User: A tyrosine on one strand of my target, a DUF521 domain-containing protein, meets both backbone and side chains of an 89-residue minibinder.

The target is: MERLTFEGNFCDIAQCKEIPCPYNGECSQRKVWERLKAYEDTHMMPSDVTSMRMDMAIIAALFNGVDVDRMKELAEADKAGRLVVLPCNVGNVVYGFYGKKTILPMVAKWIETNTDGWCIAAQYTPMAPTFYRFSDFGKTVFLTHEEAEKALEAME

The starting binder is: GPSPSPPPIIIPSAPDEDGKPTVYVLADDKAFVFEDGKLEAVDADDDAVQEALLSPDNTGYEASSLEEAARILREEFGVDPEELLALLQ

Backbone model:
Amino acid sequence: MERLTFEGNFCDIAQCKEIPCPYNGECSQRKVWERLKAYEDTHMMPSDVTSMRMDMAIIAALFNGVDVDRMKELAEADKAGRLVVLPCNVGNVVYGFYGKKTILPMVAKWIETNTDGWCIAAQYTPMAPTFYRFSDFGKTVFLTHEEAEKALEAME
Amino acid sequence: GPSPSPPPIIIPSAPDEDGKPTVYVLADDKAFVFEDGKLEAVDADDDAVQEALLSPDNTGYEASSLEEAARILREEFGVDPEELLALLQ
Repeated sequence: MERLTFEGNFCDIAQCKEIPCPYNGECSQRKVWERLKAYEDTHMMPSDVTSMRMDMAIIAALFNGVDVDRMKELAEADKAGRLVVLPCNVGNVVYGFYGKKTILPMVAKWIETNTDGWCIAAQYTPMAPTFYRFSDFGKTVFLTHEEAEKALEAME
Repeated sequence: GPSPSPPPIIIPSAPDEDGKPTVYVLADDKAFVFEDGKLEAVDADDDAVQEALLSPDNTGYEASSLEEAARILREEFGVDPEELLALLQ
């Protein structure tokens, strides 16, 4: 969107012939022009302002209650490769498949890592944990029964 | 492809008022219950099956085969697995 305002005296730009000015320099056309120029002088288009306001609202909602020092700590940990986002909490119920069509609830019992990466150990019996990689969540293990049902339907 | 037969799972539950164990078995995408010495088919999504699986007192077994499951049922839980084996054939 091209800029509409430019430098100059509004009365000259508009070629106004009313002398003396009946509005004492405060006509509505001058006010509109000068306000529009002030907006355009920020070098932001209306779409830029709208986008920025939405981004800032999202950021404020996501970080509500988290101070700047904590946000810096998290960012530094992530840059250093020391931040891990867990797919579930220990103690959560997760849903996997037994056989071809059975959805089986399990308890996420512990988290472990090795040279192959991170995984969640989920159990329906104390003798037989199943190990799910973080990337298995949403594919072969799910946080809700409904998600598991939808995944089964998608495989038919 | 891979074998279609997942390991049988045996999940004991608290005994009923008569002291007889309730034992759930999952095998071949099917679920069964032994209750009062009787075998019945149940839905794996049944609330009772789900509660047994998620119980903190769960002392269940994952058998390596149907034959091992039969031995566990007979030896650990005192139930006759023959009807179950017939249903799974």

How do they fit together?

Model: That tyrosine is Y98. The binder's P6, I9 and L26 rest against it, while its L53 and L54 lie over target P105. All structures and effects on binding here are a model's predictions, with no assay behind them. Each mutant is compared with the reference, the best design so far.

User: What do the binder loop edits P56E and N58S do?

Model: Predicted affinity increases, so this mutant becomes the reference. E56 forms a salt bridge with target K109, where proline had no lasting contact. S58 gives up asparagine's hydrogen bond to the target's Y124 backbone, while binder L53 gains a backbone bond to T125. The charge pair plausibly helps, but neither edit is isolated.

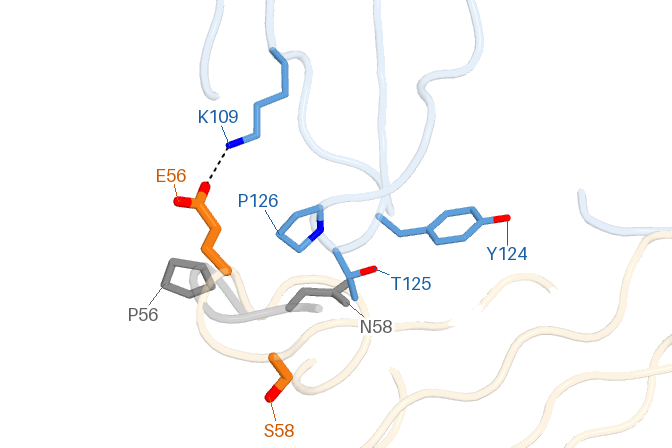
P56E and N58S near target K109, Y124, T125 and P126, with old side chains gray, new ones orange and target residues blue. Each close-up shows one of several predicted models, with close polar atoms joined by dashes; the text follows the consensus of the predictions, so the two can differ.

User: And I11S in the first strand, with Q50F in the first helix?

Model: Predicted binding is far weaker, and no reliable pose emerges. I11 only grazed target T125, and Q50 leaned on P105. Phenylalanine may crowd that spot, or serine may unsettle the strand.

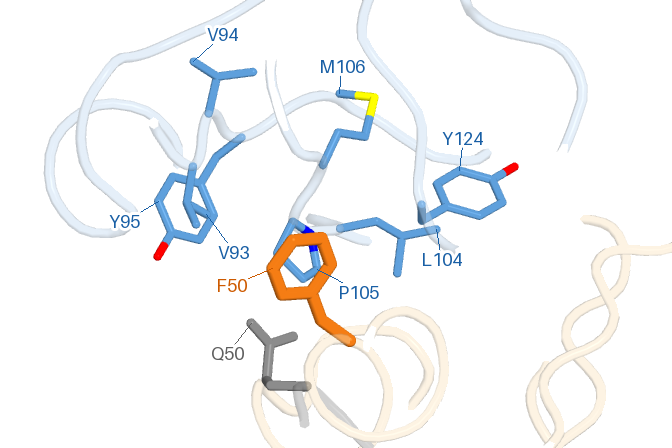
Q50F overlaid on the reference pose, near target V93, Y95 and P105.

User: What about P8N and D45L, both in loops?

Model: Predicted affinity decreases sharply. Position 8 skims target Y98 either way. D45 hydrogen-bonded to target H145, which leucine's side chain cannot do. Losing that bond may outweigh any relief from removing a negative charge near target E149.

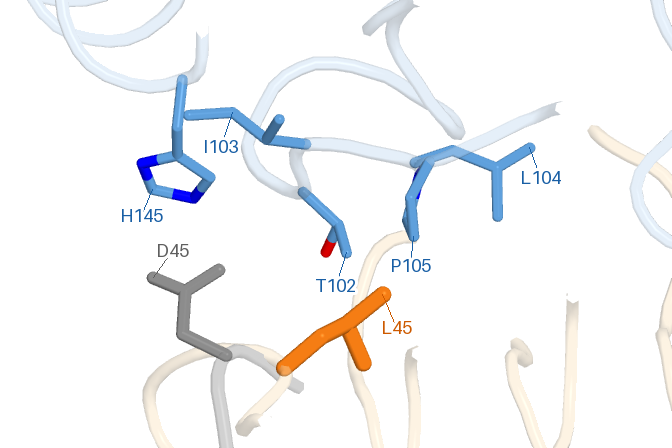
D45L beside target I103, L104, P105 and H145.

User: How do D29G in a loop and A63P in a strand fare?

Model: This mutant is predicted to bind much more weakly. D29 hydrogen-bonded to the target backbone from K100 to T102 and to the T102 side chain; glycine manages only a backbone bond to T102. That loss is a likely cause, though proline, without contacting the target, could also distort its strand.

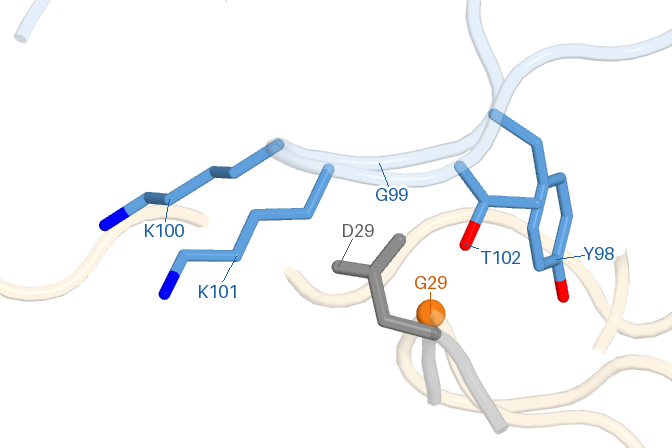
D29G beside target G99, K100, K101 and T102.

User: What happens with I9L in the first strand, plus Q50H?

Model: Predicted binding is stronger, and both edits join the reference. L9 still lies against target Y98 and Y124, and H50 against P105. The partners are unchanged, so the contacts leave the gain unexplained.

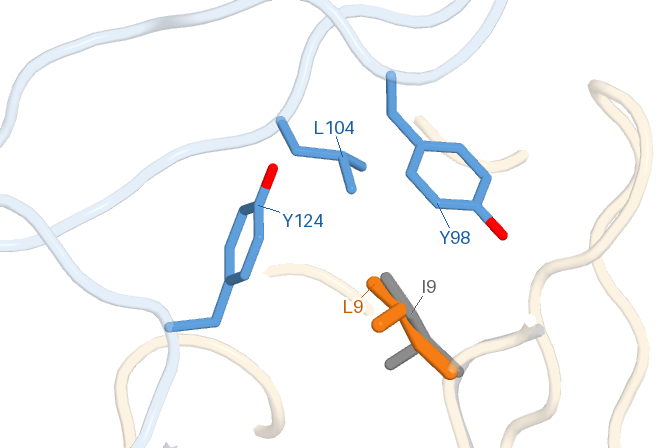
I9L among target Y98, L104 and Y124.

User: And G60F with Y61Q, where a loop enters a strand?

Model: Predicted affinity decreases greatly. F60 settles against target Y124 and T125, and Q61 loses a faint touch on M127. Meanwhile the binder's E56 salt bridge and L53 backbone bond disappear, suggesting that making room for the ring displaces its neighbours.

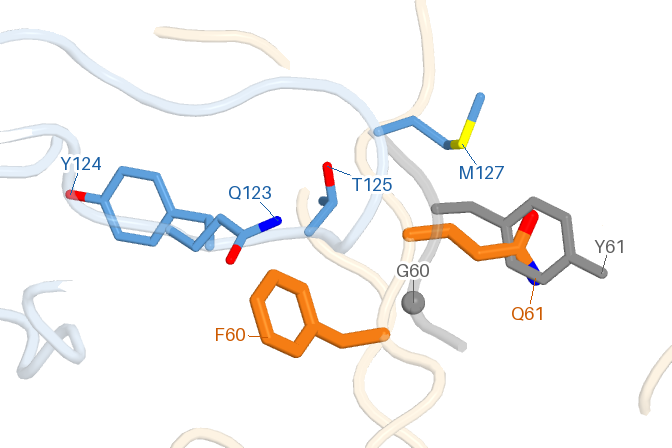
G60F and Y61Q near target Y124, T125 and M127.

User: What about L9Q with L26M in the second strand?

Model: The mutant is predicted to bind more weakly. Q9 keeps both target tyrosines and adds a hydrogen bond to Y124, but M26 loses contact with target L104. The new bond apparently cannot repay the reduced hydrophobic packing.

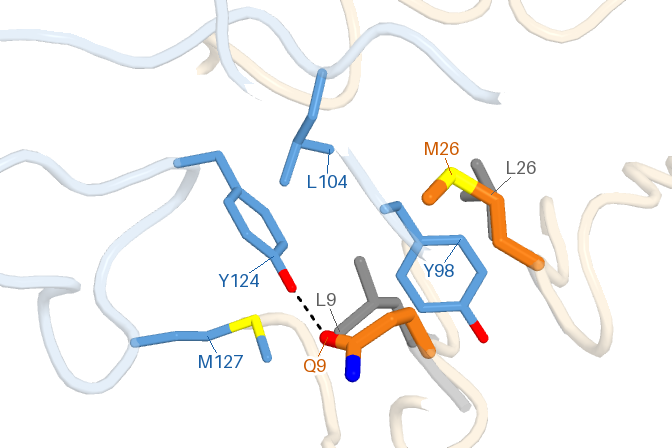
L9Q and L26M with target Y98, L104 and Y124.

User: How about L9K with L53Q in the first helix?

Model: Predicted binding is much weaker, with no trustworthy placement of the binder. Together the leucines covered target Y98, L104, P105 and Y124. Burying charged or polar groups on that largely nonpolar surface is probably costly.

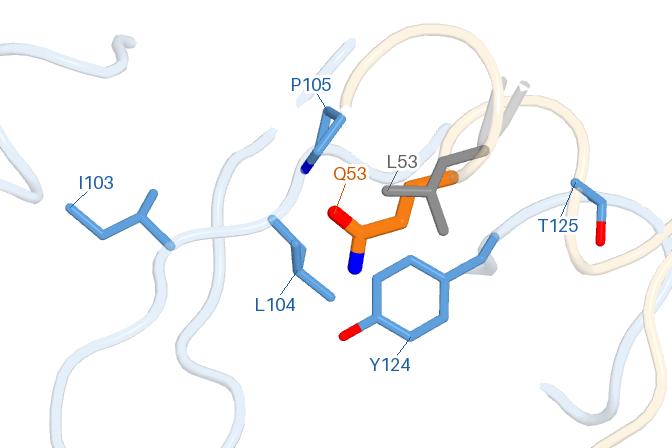
L53Q superimposed on the reference pose, by target L104, P105 and Y124.

User: What do P7D, in the opening loop, and L26F give?

Model: This mutant is predicted to bind more tightly and becomes the reference. Both positions keep their backbone bonds to target Y98, and F26 covers Y98 and L104, perhaps more fully than leucine. Elsewhere, binder I11 now rests on target T125, and S55 and S58 gain backbone hydrogen bonds to it.

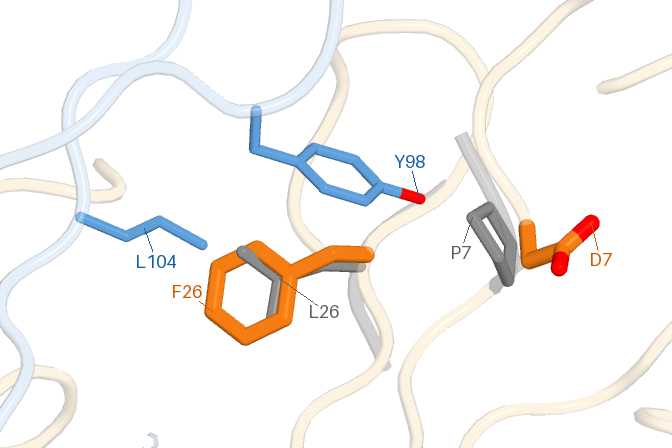
P7D and L26F beside target Y98 and L104.

User: And A27S in the second strand, with L53F?

Model: Predicted affinity decreases. Position 27 still only brushes target Y98, and F53 retains leucine's partners, L104, P105, Y124 and T125. The contacts offer no clear cause, though the ring may fit less comfortably.

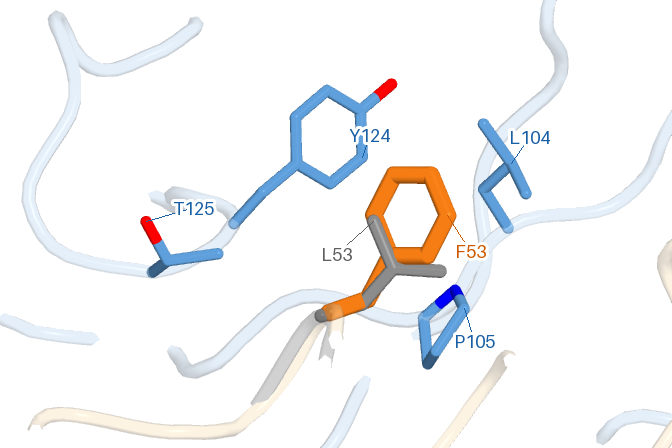
L53F against target L104, P105, Y124 and T125.

User: What about I11V with L87M in the third helix?

Model: Predicted binding is essentially unchanged, so the reference stays. The shorter valine draws back from target T125, suggesting that this contact matters little. Position 87 makes no lasting target contact either way.

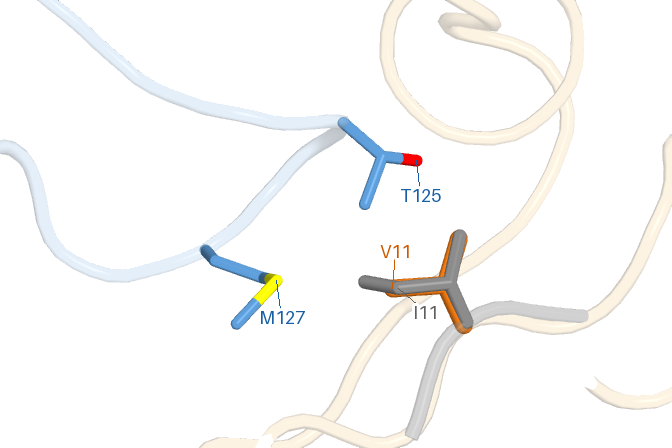
I11V near target T125 and M127.

User: How does E56T do with the strand edit E62A?

Model: Predicted binding is weaker. T56 trades the salt bridge to target K109 for contact with T125, and binder L53 loses its hold on L104, Y124 and T125. Position 62 hardly reaches target M127 in either form. The bridge may help keep the neighbouring helix seated.

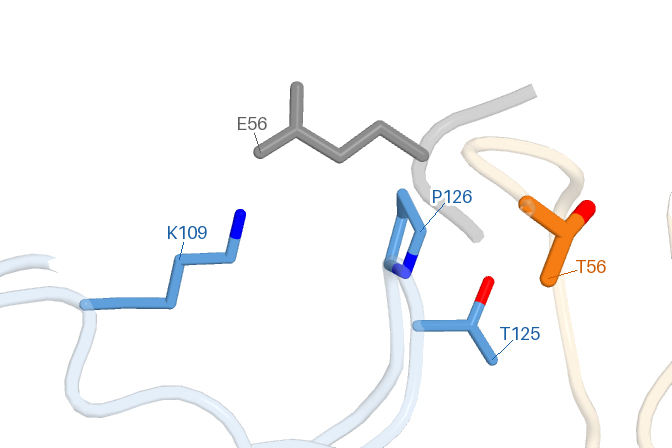
E56T with target K109, T125 and P126.

User: And P8L with D45E?

Model: Predicted affinity is about level, and neither edit is kept. Position 8 stays marginal to target Y98. E45 preserves the hydrogen bond to target H145 and no longer sits close to E149, so either acid seems acceptable.

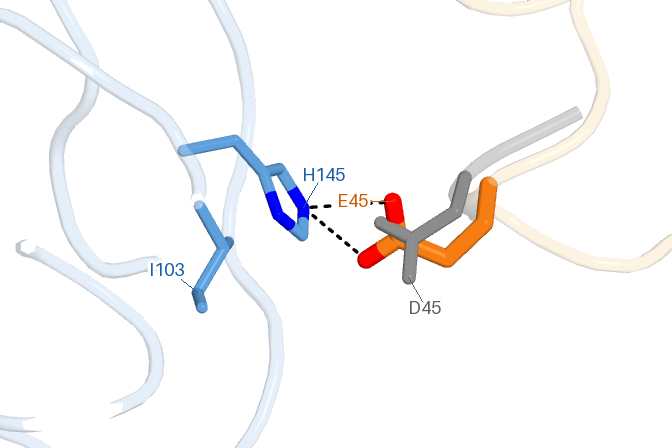
D45E beside target I103 and H145.

User: What follows from the loop edits S55H and S58D?

Model: The mutant is predicted to bind far more weakly, and its position on the target is uncertain. Both serines made backbone hydrogen bonds to target T125. Added bulk or charge may disrupt the loop shape that allows them.

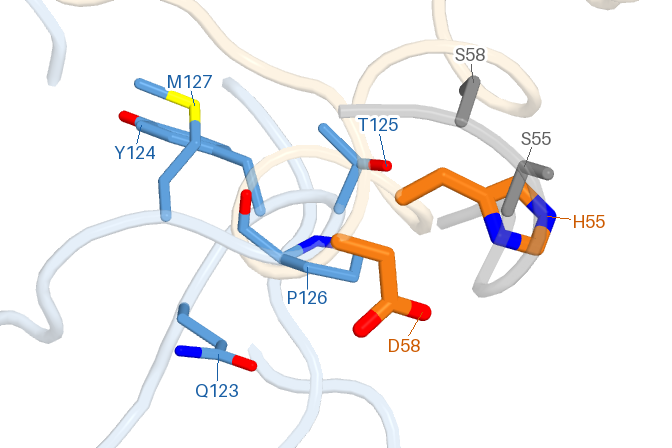
S55H and S58D overlaid on the reference pose, near target Y124, T125 and P126.

User: What about L9F and G60N?

Model: Predicted affinity decreases steeply. F9 keeps the target tyrosines and also reaches L104 and M127, while N60 merely skirts T125 and P126. However, binder S55 and S58 lose their bonds to T125, so either larger residue may be shifting that loop.

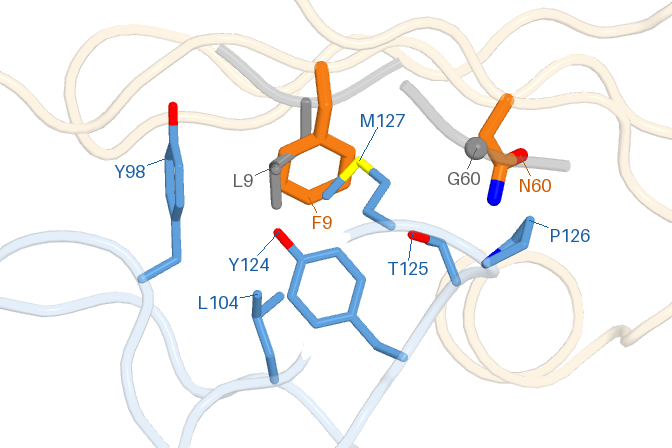
L9F and G60N among target Y98, L104, Y124, T125 and M127.

User: And F26Y with the loop edit A44I?

Model: Predicted binding is much weaker. Y26 keeps the old contacts and adds target T102, while I44 presses on L104, which alanine scarcely reached. These gains do not explain the result; crowding or a poorly accommodated hydroxyl is possible.

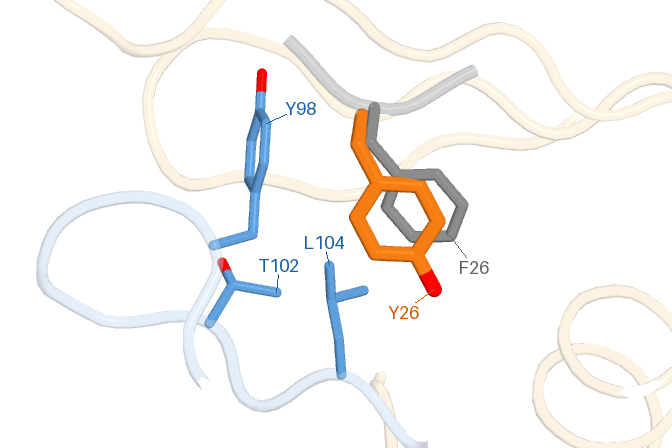
F26Y beside target Y98, T102 and L104.

User: How do D7P and Y61W compare?

Model: The mutant is predicted to bind about as tightly, and the reference stands. P7 keeps the backbone bond to target Y98, and W61, like tyrosine, only grazes M127. Restoring proline at little apparent cost hints that L26F drove the earlier gain, though Y61W clouds the comparison.

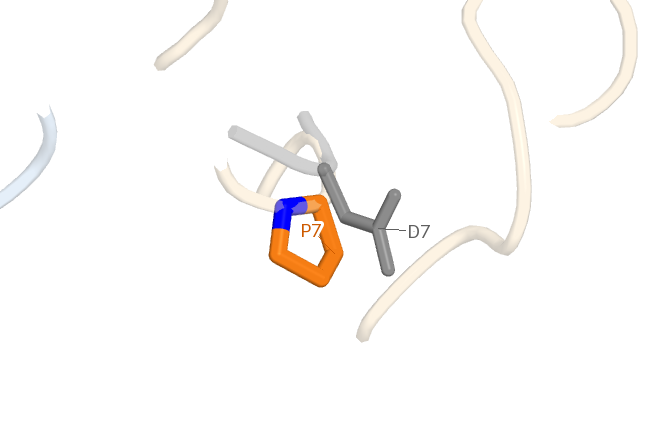
D7P, with no target residue near enough to draw.

User: What about L54N in the first helix, with S58N?

Model: Predicted affinity decreases drastically, leaving no dependable pose. L54 covered target V93, P105, M106 and V107, and S58 bonded to T125. The starting binder docks with N58, so suspicion falls mainly on placing polar N54 against a hydrophobic patch.

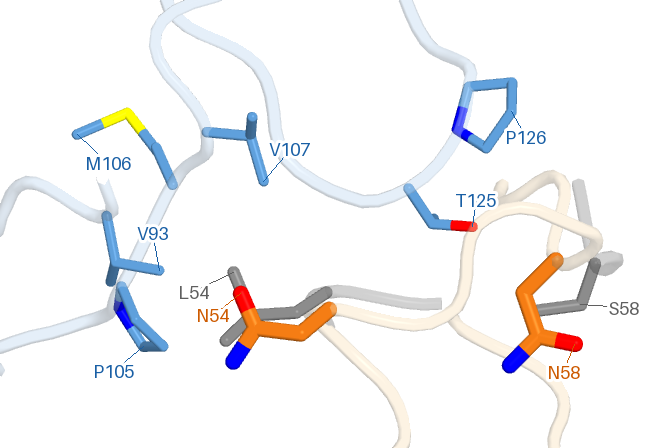
L54N and S58N superimposed on the reference pose, near target V93, P105, V107 and T125.

User: Which design is best overall?

Model: The reference carrying P7D, I9L, L26F, Q50H, P56E and N58S. It is predicted to bind far more tightly than the start, with a confidently modelled interface.

Its sequence is: GPSPSPDPLIIPSAPDEDGKPTVYVFADDKAFVFEDGKLEAVDADDDAVHEALLSEDSTGYEASSLEEAARILREEFGVDPEELLALLQ

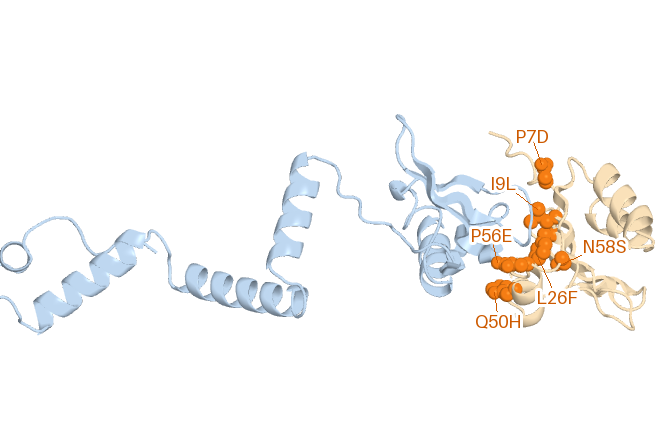
The final complex, with the target pale blue, the binder pale orange and side chains that differ from the start as orange spheres.

User: What does this target want from a binder?

Model: The predictions favor hydrophobic side chains at binder positions 9 and 26, leucine and phenylalanine, over target Y98, L104 and Y124, and leucines at 53 and 54 around target P105. Around that core they favor binder D29 against the target's K100 to T102 stretch, an acid at 45 for target H145, glutamate at 56 for target K109, and small serines at 55 and 58 beside target T125.

Binder positions 7 and 87 look tolerant of the changes tried. Since edits come in pairs, individual roles remain inferences, but the predictions argue against polar residues in the core, bulk at 60, and extra packing that costs the backbone bonds to target T125.